The target is glutaredoxin from an unclassified member of the Actinomycetota: MSSILFVTRAGCMLCAEARPLVETEAARRGHAFEVADIDRLDWQARWGDRVPVVLRDGVEVLSGRFTRRLIRRALR

The starting binder is a nanobody, numbered sequentially along its chain: QVQLQESGGGLVQAGGSLRLSCAASGRTFSLAAVGWFRQAPGKEREFVTAIRWIVGTTNYADSVKGRFTISRDNAKNTAYLQMNSLKPEDTAVYYCAGRVRFSALNSDDYDYWGQGTQVTVSS

Predicted starting complex, target first:
Amino acid sequence: MSSILFVTRAGCMLCAEARPLVETEAARRGHAFEVADIDRLDWQARWGDRVPVVLRDGVEVLSGRFTRRLIRRALR
Amino acid sequence: QVQLQESGGGLVQAGGSLRLSCAASGRTFSLAAVGWFRQAPGKEREFVTAIRWIVGTTNYADSVKGRFTISRDNAKNTAYLQMNSLKPEDTAVYYCAGRVRFSALNSDDYDYWGQGTQVTVSS
Repeated sequence: MSSILFVTRAGCMLCAEARPLVETEAARRGHAFEVADIDRLDWQARWGDRVPVVLRDGVEVLSGRFTRRLIRRALR
Repeated sequence: QVQLQESGGGLVQAGGSLRLSCAASGRTFSLAAVGWFRQAPGKEREFVTAIRWIVGTTNYADSVKGRFTISRDNAKNTAYLQMNSLKPEDTAVYYCAGRVRFSALNSDDYDYWGQGTQVTVSS
């Protein structure tokens, strides 16, 4: 079981499309899932133009555009 | 890689207060939680408190509830332990620890450790 952090922001269309896919795959694999909103956390300098980002146990495994196939691989 | 450095330890009279700091550097965005452990001479290291880095929820060992408060400042990558109403039995080396997973059962679930800071409470 890993810890999956989905890094997002309001108004991010790619984020809105990716979040349910990542969350569903995390649940299927038995991983824990949390969401980090960069605007609430003041993380804009690090992540502002890179969302969505997925961290697995603190390691970036996906960013920007990614497919369901890439999600399954990253969360395997 | 995350490095943790404690500061703020020292000698204090019973009933007194101290504030410990834990400065994190390196890949600090990887931290899911930061906590404090302590170890008195001849005893096993014990959990004191932890805070979830993003959501800010806290938990405390029963022996410190109501006396100790953990907090964090994400912008400064620093966690704090405010220790009030100190007792001689609080005397220990206090270690800051960080973990990349959301849940923990014991010290084995913590991935990064500071070198420790001594807190001595005189009667």

Nothing here is measured in a lab: every structure and every effect is a computer prediction.

How would the binder edits F29I+S30T+F102S change the interaction with the target? They are predicted to weaken it greatly, so the starting design remains the parent, the best design so far. In that parent, binder F29 rests against target R46 and W47, and binder S30 against target G58. Binder F102, in CDR3, lies across target S3, I4 and A32 to E34. The variant has no reliable pose, and the blame cannot be divided among its edits.

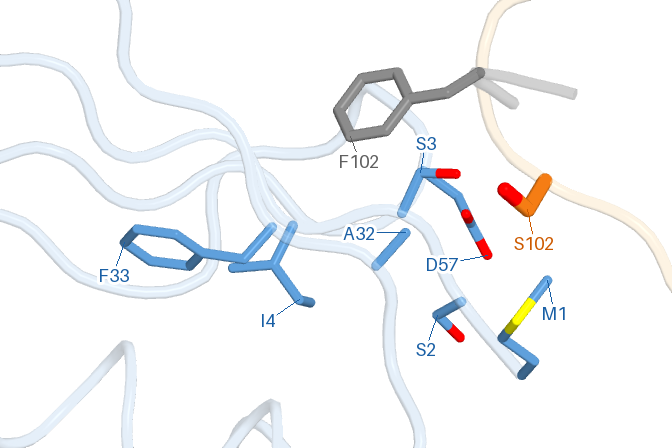
F102S laid onto the parent's pose, with the old side chain gray, the new one orange and target residues, including S3, I4 and F33, blue. Throughout, dashed lines are the polar contacts of just the one model drawn; some don't hold up in repeat predictions, and the text doesn't count them.

Does the I54V variant gain or lose affinity? It gains predicted affinity and becomes the parent. Shorter by one carbon, this CDR2 side chain keeps target L5 and L41 and trades W43 for A36. Binder S30 also gains a hydrogen bond to the backbone of target G58, so valine may let the loops settle more snugly.

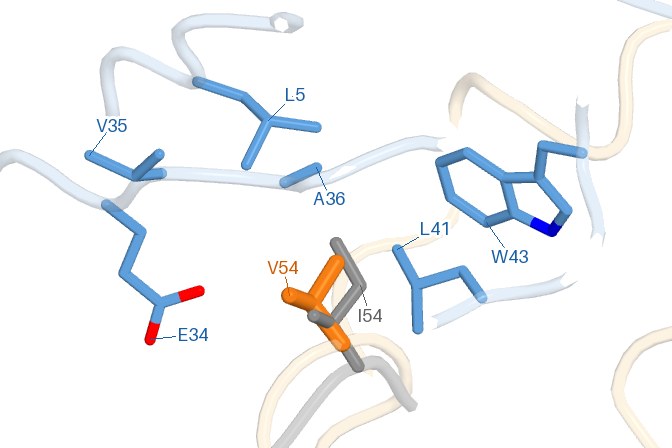
I54V beside target L5, A36, L41 and W43.

What happens to binding with F29P+S30F+V100L? It is expected to improve, and all these edits carry forward. In CDR1, P29 leaves target R46 and W47 for G58, while binder F30 reaches target L5, W43 and L55 and forms a backbone-to-backbone hydrogen bond with G58. In CDR3, L100 stays against target D57. Covering a hydrophobic patch with the new ring is a plausible gain, though this step does not isolate it.

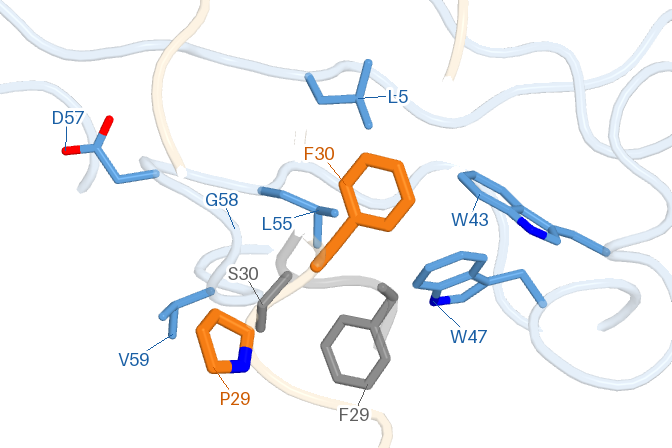
S30F and F29P near target L5, W43, L55 and G58.

R27E+T28Q+R101Y: keep or toss? Toss, as modelled binding is much worse. Binder position 27 swaps a like-charge encounter with target R46 for a backbone hydrogen bond, and binder Q28 stays peripheral. Binder Y101 still touches target D57 but cannot form arginine's salt bridge, and binder F102 loses target F33. These losses may outweigh any relief from repulsion.

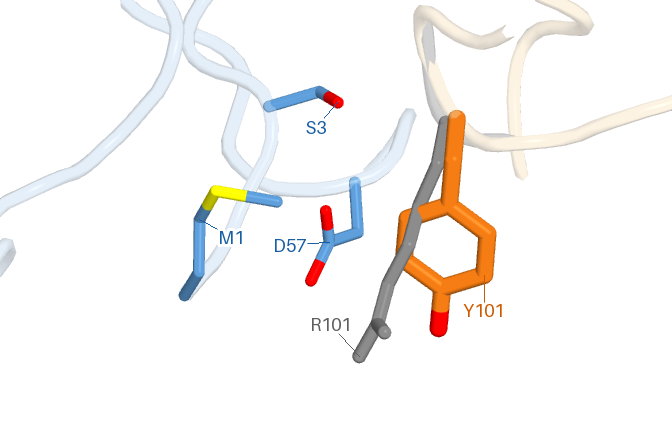
R101Y beside target M1, S3 and D57.

Is complex formation favoured or disfavoured by P29R? It is strongly disfavoured in the prediction. The proline sits against target G58, whereas the arginine variant cannot be placed with confidence. Proline may hold CDR1 in shape, or the added positive charge may be unwelcome near target R46.

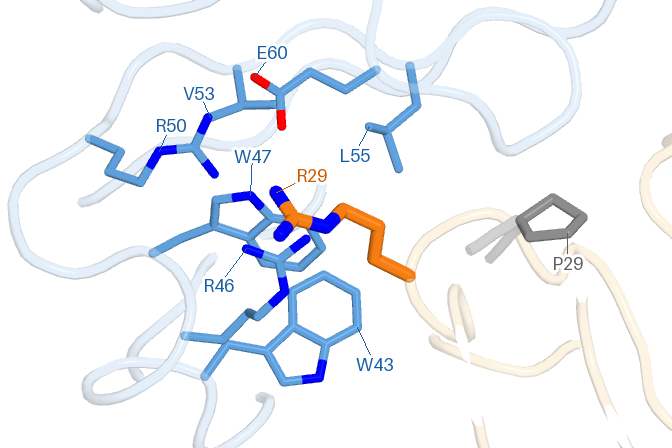
P29R laid onto the parent's pose, near target W43, R46 and W47.

How would V54Y+V55F+L100G affect the interaction? They would weaken it sharply, by prediction. In the parent, binder V54 now meets target L5, E34 and A36, binder V55 meets target E34, and binder L100 meets target D57. No dependable pose emerges after the edits. The rings may crowd CDR2, while glycine removes a contacting side chain from CDR3.

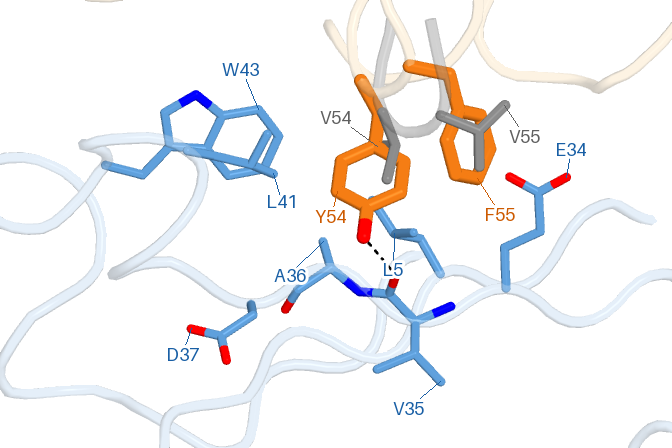
V54Y and V55F near target L5, E34 and A36.

Is affinity gained or lost with R27Q+P29T+F30Y? Much of the predicted affinity is lost, and the variant's position is uncertain. Removing the charge near target R46 looks harmless, but the step also gives up the rigid proline beside target G58 and adds a hydroxyl to the ring facing target L5, W43 and L55. Either could be costly.

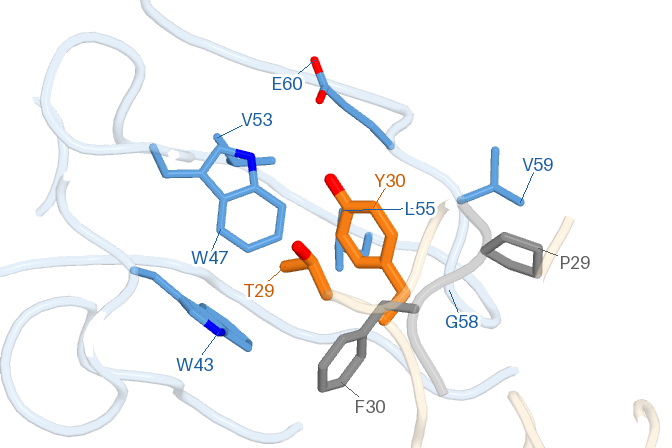
F30Y and P29T laid onto the parent's pose, near target W43, L55 and G58.

What becomes of binding if we go with P29Q+L100I+F102L? Computed binding gets far weaker, leaving no trustworthy contacts to compare. The edits alter the residues against target G58 and D57 and remove the ring over target I4 and F33. Leucine is hydrophobic too, but may be a poor substitute for a flat aromatic face, although it is not tested alone.

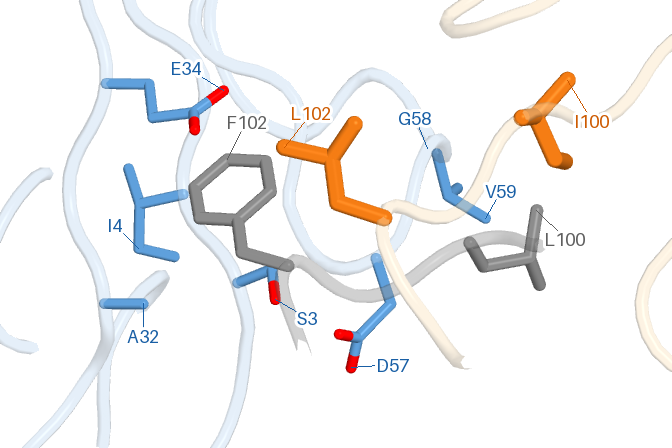
F102L and L100I near target S3, I4, A32 and D57.

F102K: keep or toss, binding-wise? Toss, because predicted binding falls steeply and the binder finds no convincing pose. Lysine could in principle pair with target E34, but a flexible, charged chain probably cannot replace the ring's fit over the strands carrying target I4 and F33.

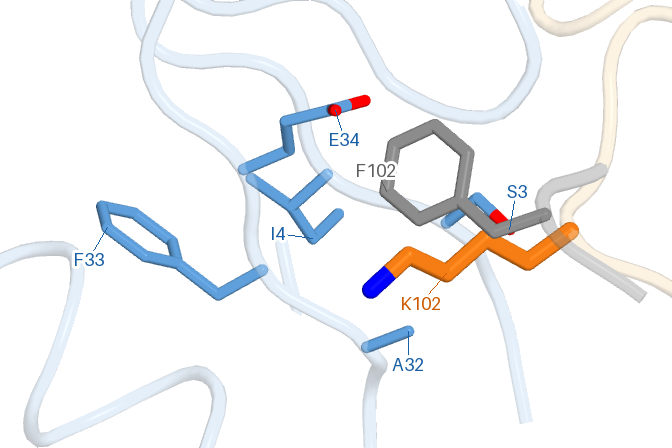
F102K laid onto the parent's pose, beside target I4, F33 and E34.

Does F30M+V55I+L100Y favour or disfavour the complex? The modelled complex is heavily disfavoured. Binder M30 retains only target W43, giving up L5, L55 and the hydrogen bond with G58. Binder I55 merely grazes target E34, while binder Y100 stays on target D57. The reduced coverage at position 30 is the likeliest cause, though the other edits may contribute.

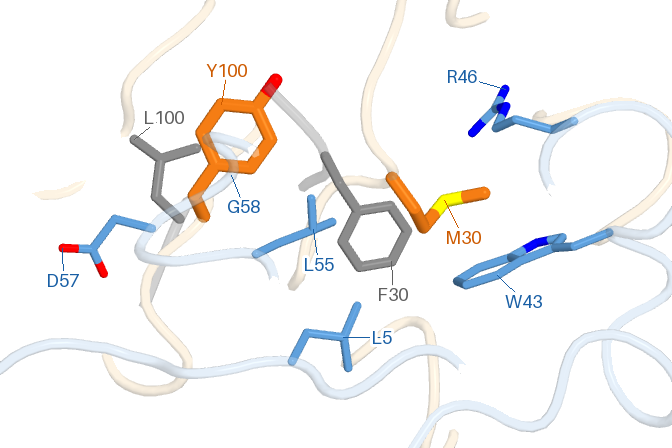
F30M and L100Y near target L5, W43, L55 and D57.

How would P29S+R101Y+F102K change the interaction? It is expected to become far weaker, and no credible pose remains. The binder gives up its proline at target G58, its positive charge at target D57 and its ring at target I4 and F33. F102K is already very damaging alone, so this step says little about the other edits.

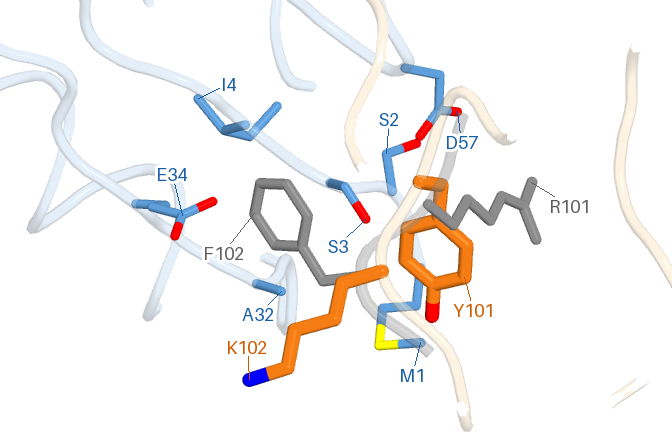
R101Y and F102K laid onto the parent's pose, near target S3, E34 and D57.

Does the P29H+V54W+V55N variant gain or lose affinity? It loses predicted affinity. Binder H29 shifts from target G58 to V59, binder W54 adds target L41, and binder N55 leaves target E34 to brush L41. Target L5 gains contact with binder F102 but loses binder F30, and the salt bridge from binder R52 to target E34 disappears. The bulky tryptophan may be displacing its neighbours.

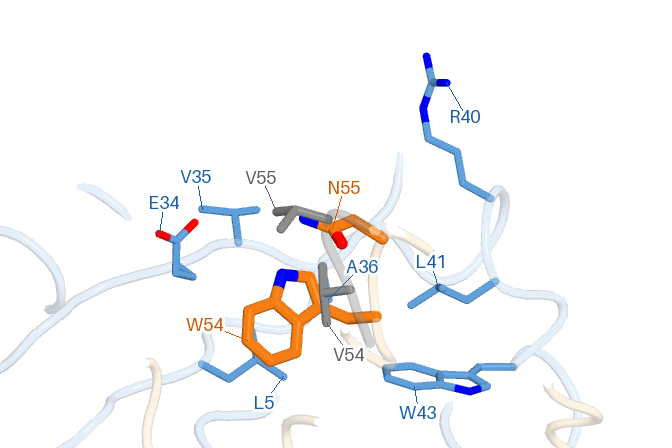
V54W and V55N near target L5, E34, A36 and L41.

What happens to binding with F30S+L100D+F102S? It gets much weaker in the prediction, with no reliable placement. Small polar serines replace the rings on the patches around target W43 and I4, and the new aspartate would put a negative charge beside target D57. Lost packing and repulsion could both play a part.

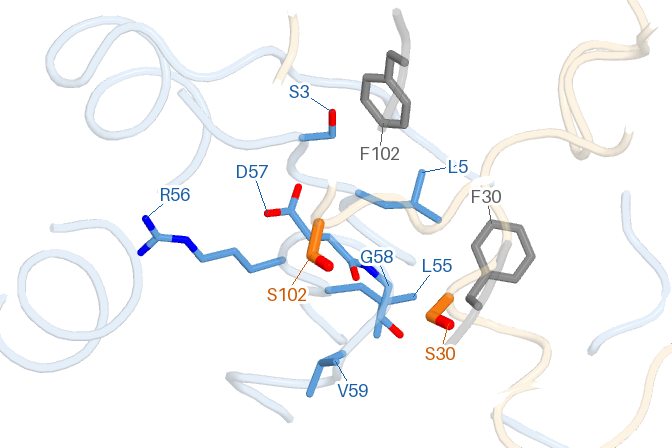
F102S and F30S laid onto the parent's pose, near target S3, L5 and L55.

V54W on its own: keep or toss? Toss, since computed binding worsens. Tryptophan keeps target L5 and A36, drops E34 and reaches W43 and L55, the patch that binder F30 occupies. That phenylalanine picks up target R46 and again loses target L5, which binder F102 now touches. The rings at binder positions 30 and 54 seem to compete for the same surface.

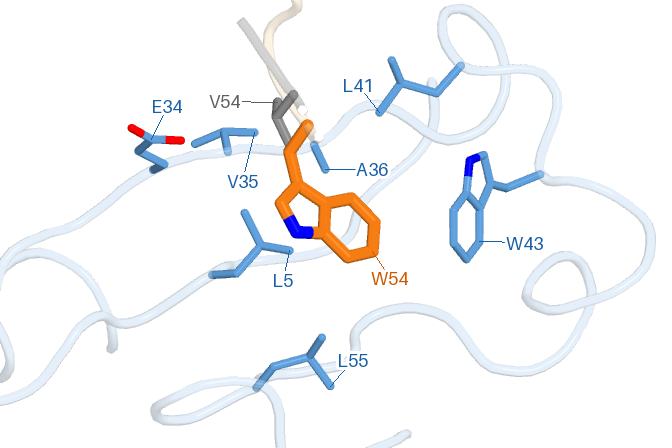
V54W among target L5, A36, W43 and L55.

Is complex formation favoured or disfavoured by F30D? It is predicted to be strongly disfavoured, and the pose is left in doubt. Aspartate is short, charged and costly to remove from water, which probably makes it a poor partner for target L5, W43 and L55, where the phenylalanine sits.

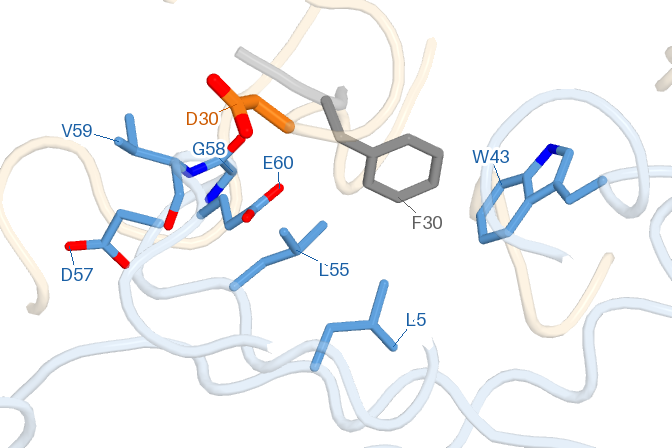
F30D laid onto the parent's pose, beside target L5, W43, L55 and G58.

What would F30E+R52E+L100F do to the interaction? They would greatly weaken the modelled interaction, leaving no dependable pose. Binder E30 brings charge to the hydrophobic patch, and binder E52 turns a salt bridge with target E34 into likely repulsion. The effect of a ring beside target D57 cannot be separated from these.

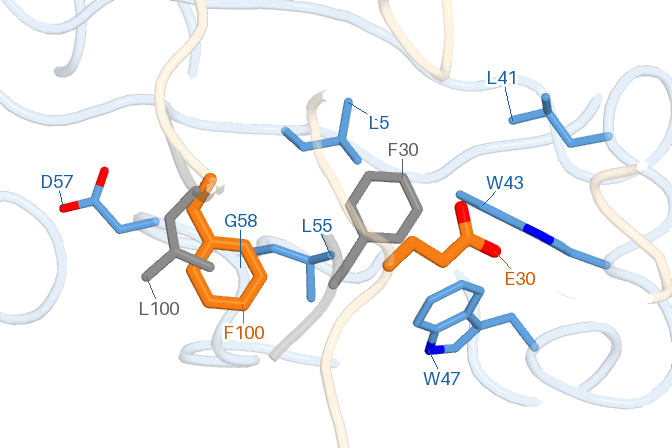
F30E and L100F laid onto the parent's pose, near target W43, L55 and D57.

Does the binder gain or lose affinity with F102G? It loses a great deal of predicted affinity. Glycine only skims target S3, and both the backbone hydrogen bond there and the contacts with target I4 and A32 to E34 are gone. The ring probably does double duty, covering the strands and holding its own backbone in position.

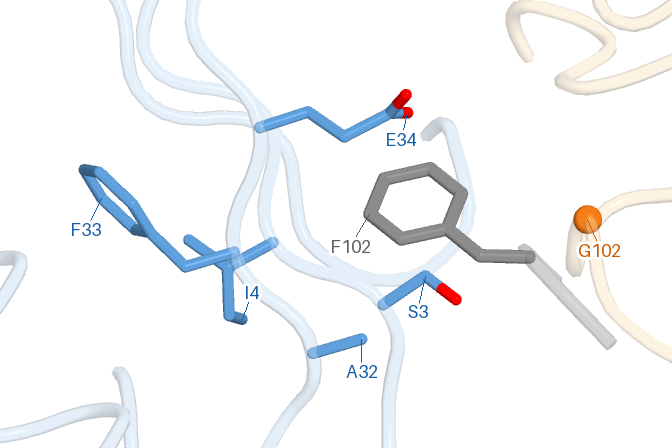
F102G beside target S3, I4, A32, F33 and E34.

Which design comes out best overall? It is the one carrying F29P+S30F+I54V+V100L. It is predicted to bind far better than the start, though confidence in its modelled interface is only moderate.

Its sequence is: QVQLQESGGGLVQAGGSLRLSCAASGRTPFLAAVGWFRQAPGKEREFVTAIRWVVGTTNYADSVKGRFTISRDNAKNTAYLQMNSLKPEDTAVYYCAGRLRFSALNSDDYDYWGQGTQVTVSS

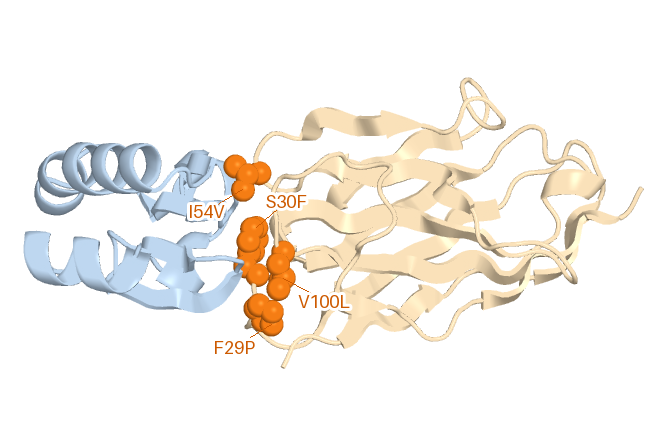
The whole final complex, with the target pale blue, the binder pale orange and the side chains that differ from the start as orange spheres.

What does this target want from a binder? The predictions favour phenylalanine at binder positions 30 and 102, the first on target L5, W43 and L55, the second across target S3, I4 and A32 to E34, each secured by a backbone hydrogen bond. They favour a small hydrophobic side chain at binder position 54, where valine beats both isoleucine and tryptophan, and proline over arginine at position 29.

Positive charge at binder positions 52 and 101 appears to suit target E34 and D57, and binder V55 and L100 sit against those same acids, although the evidence for these positions comes only from combined edits. The predictions argue against shrinking or charging either phenylalanine, crowding CDR2 with large rings, and giving up the salt bridges.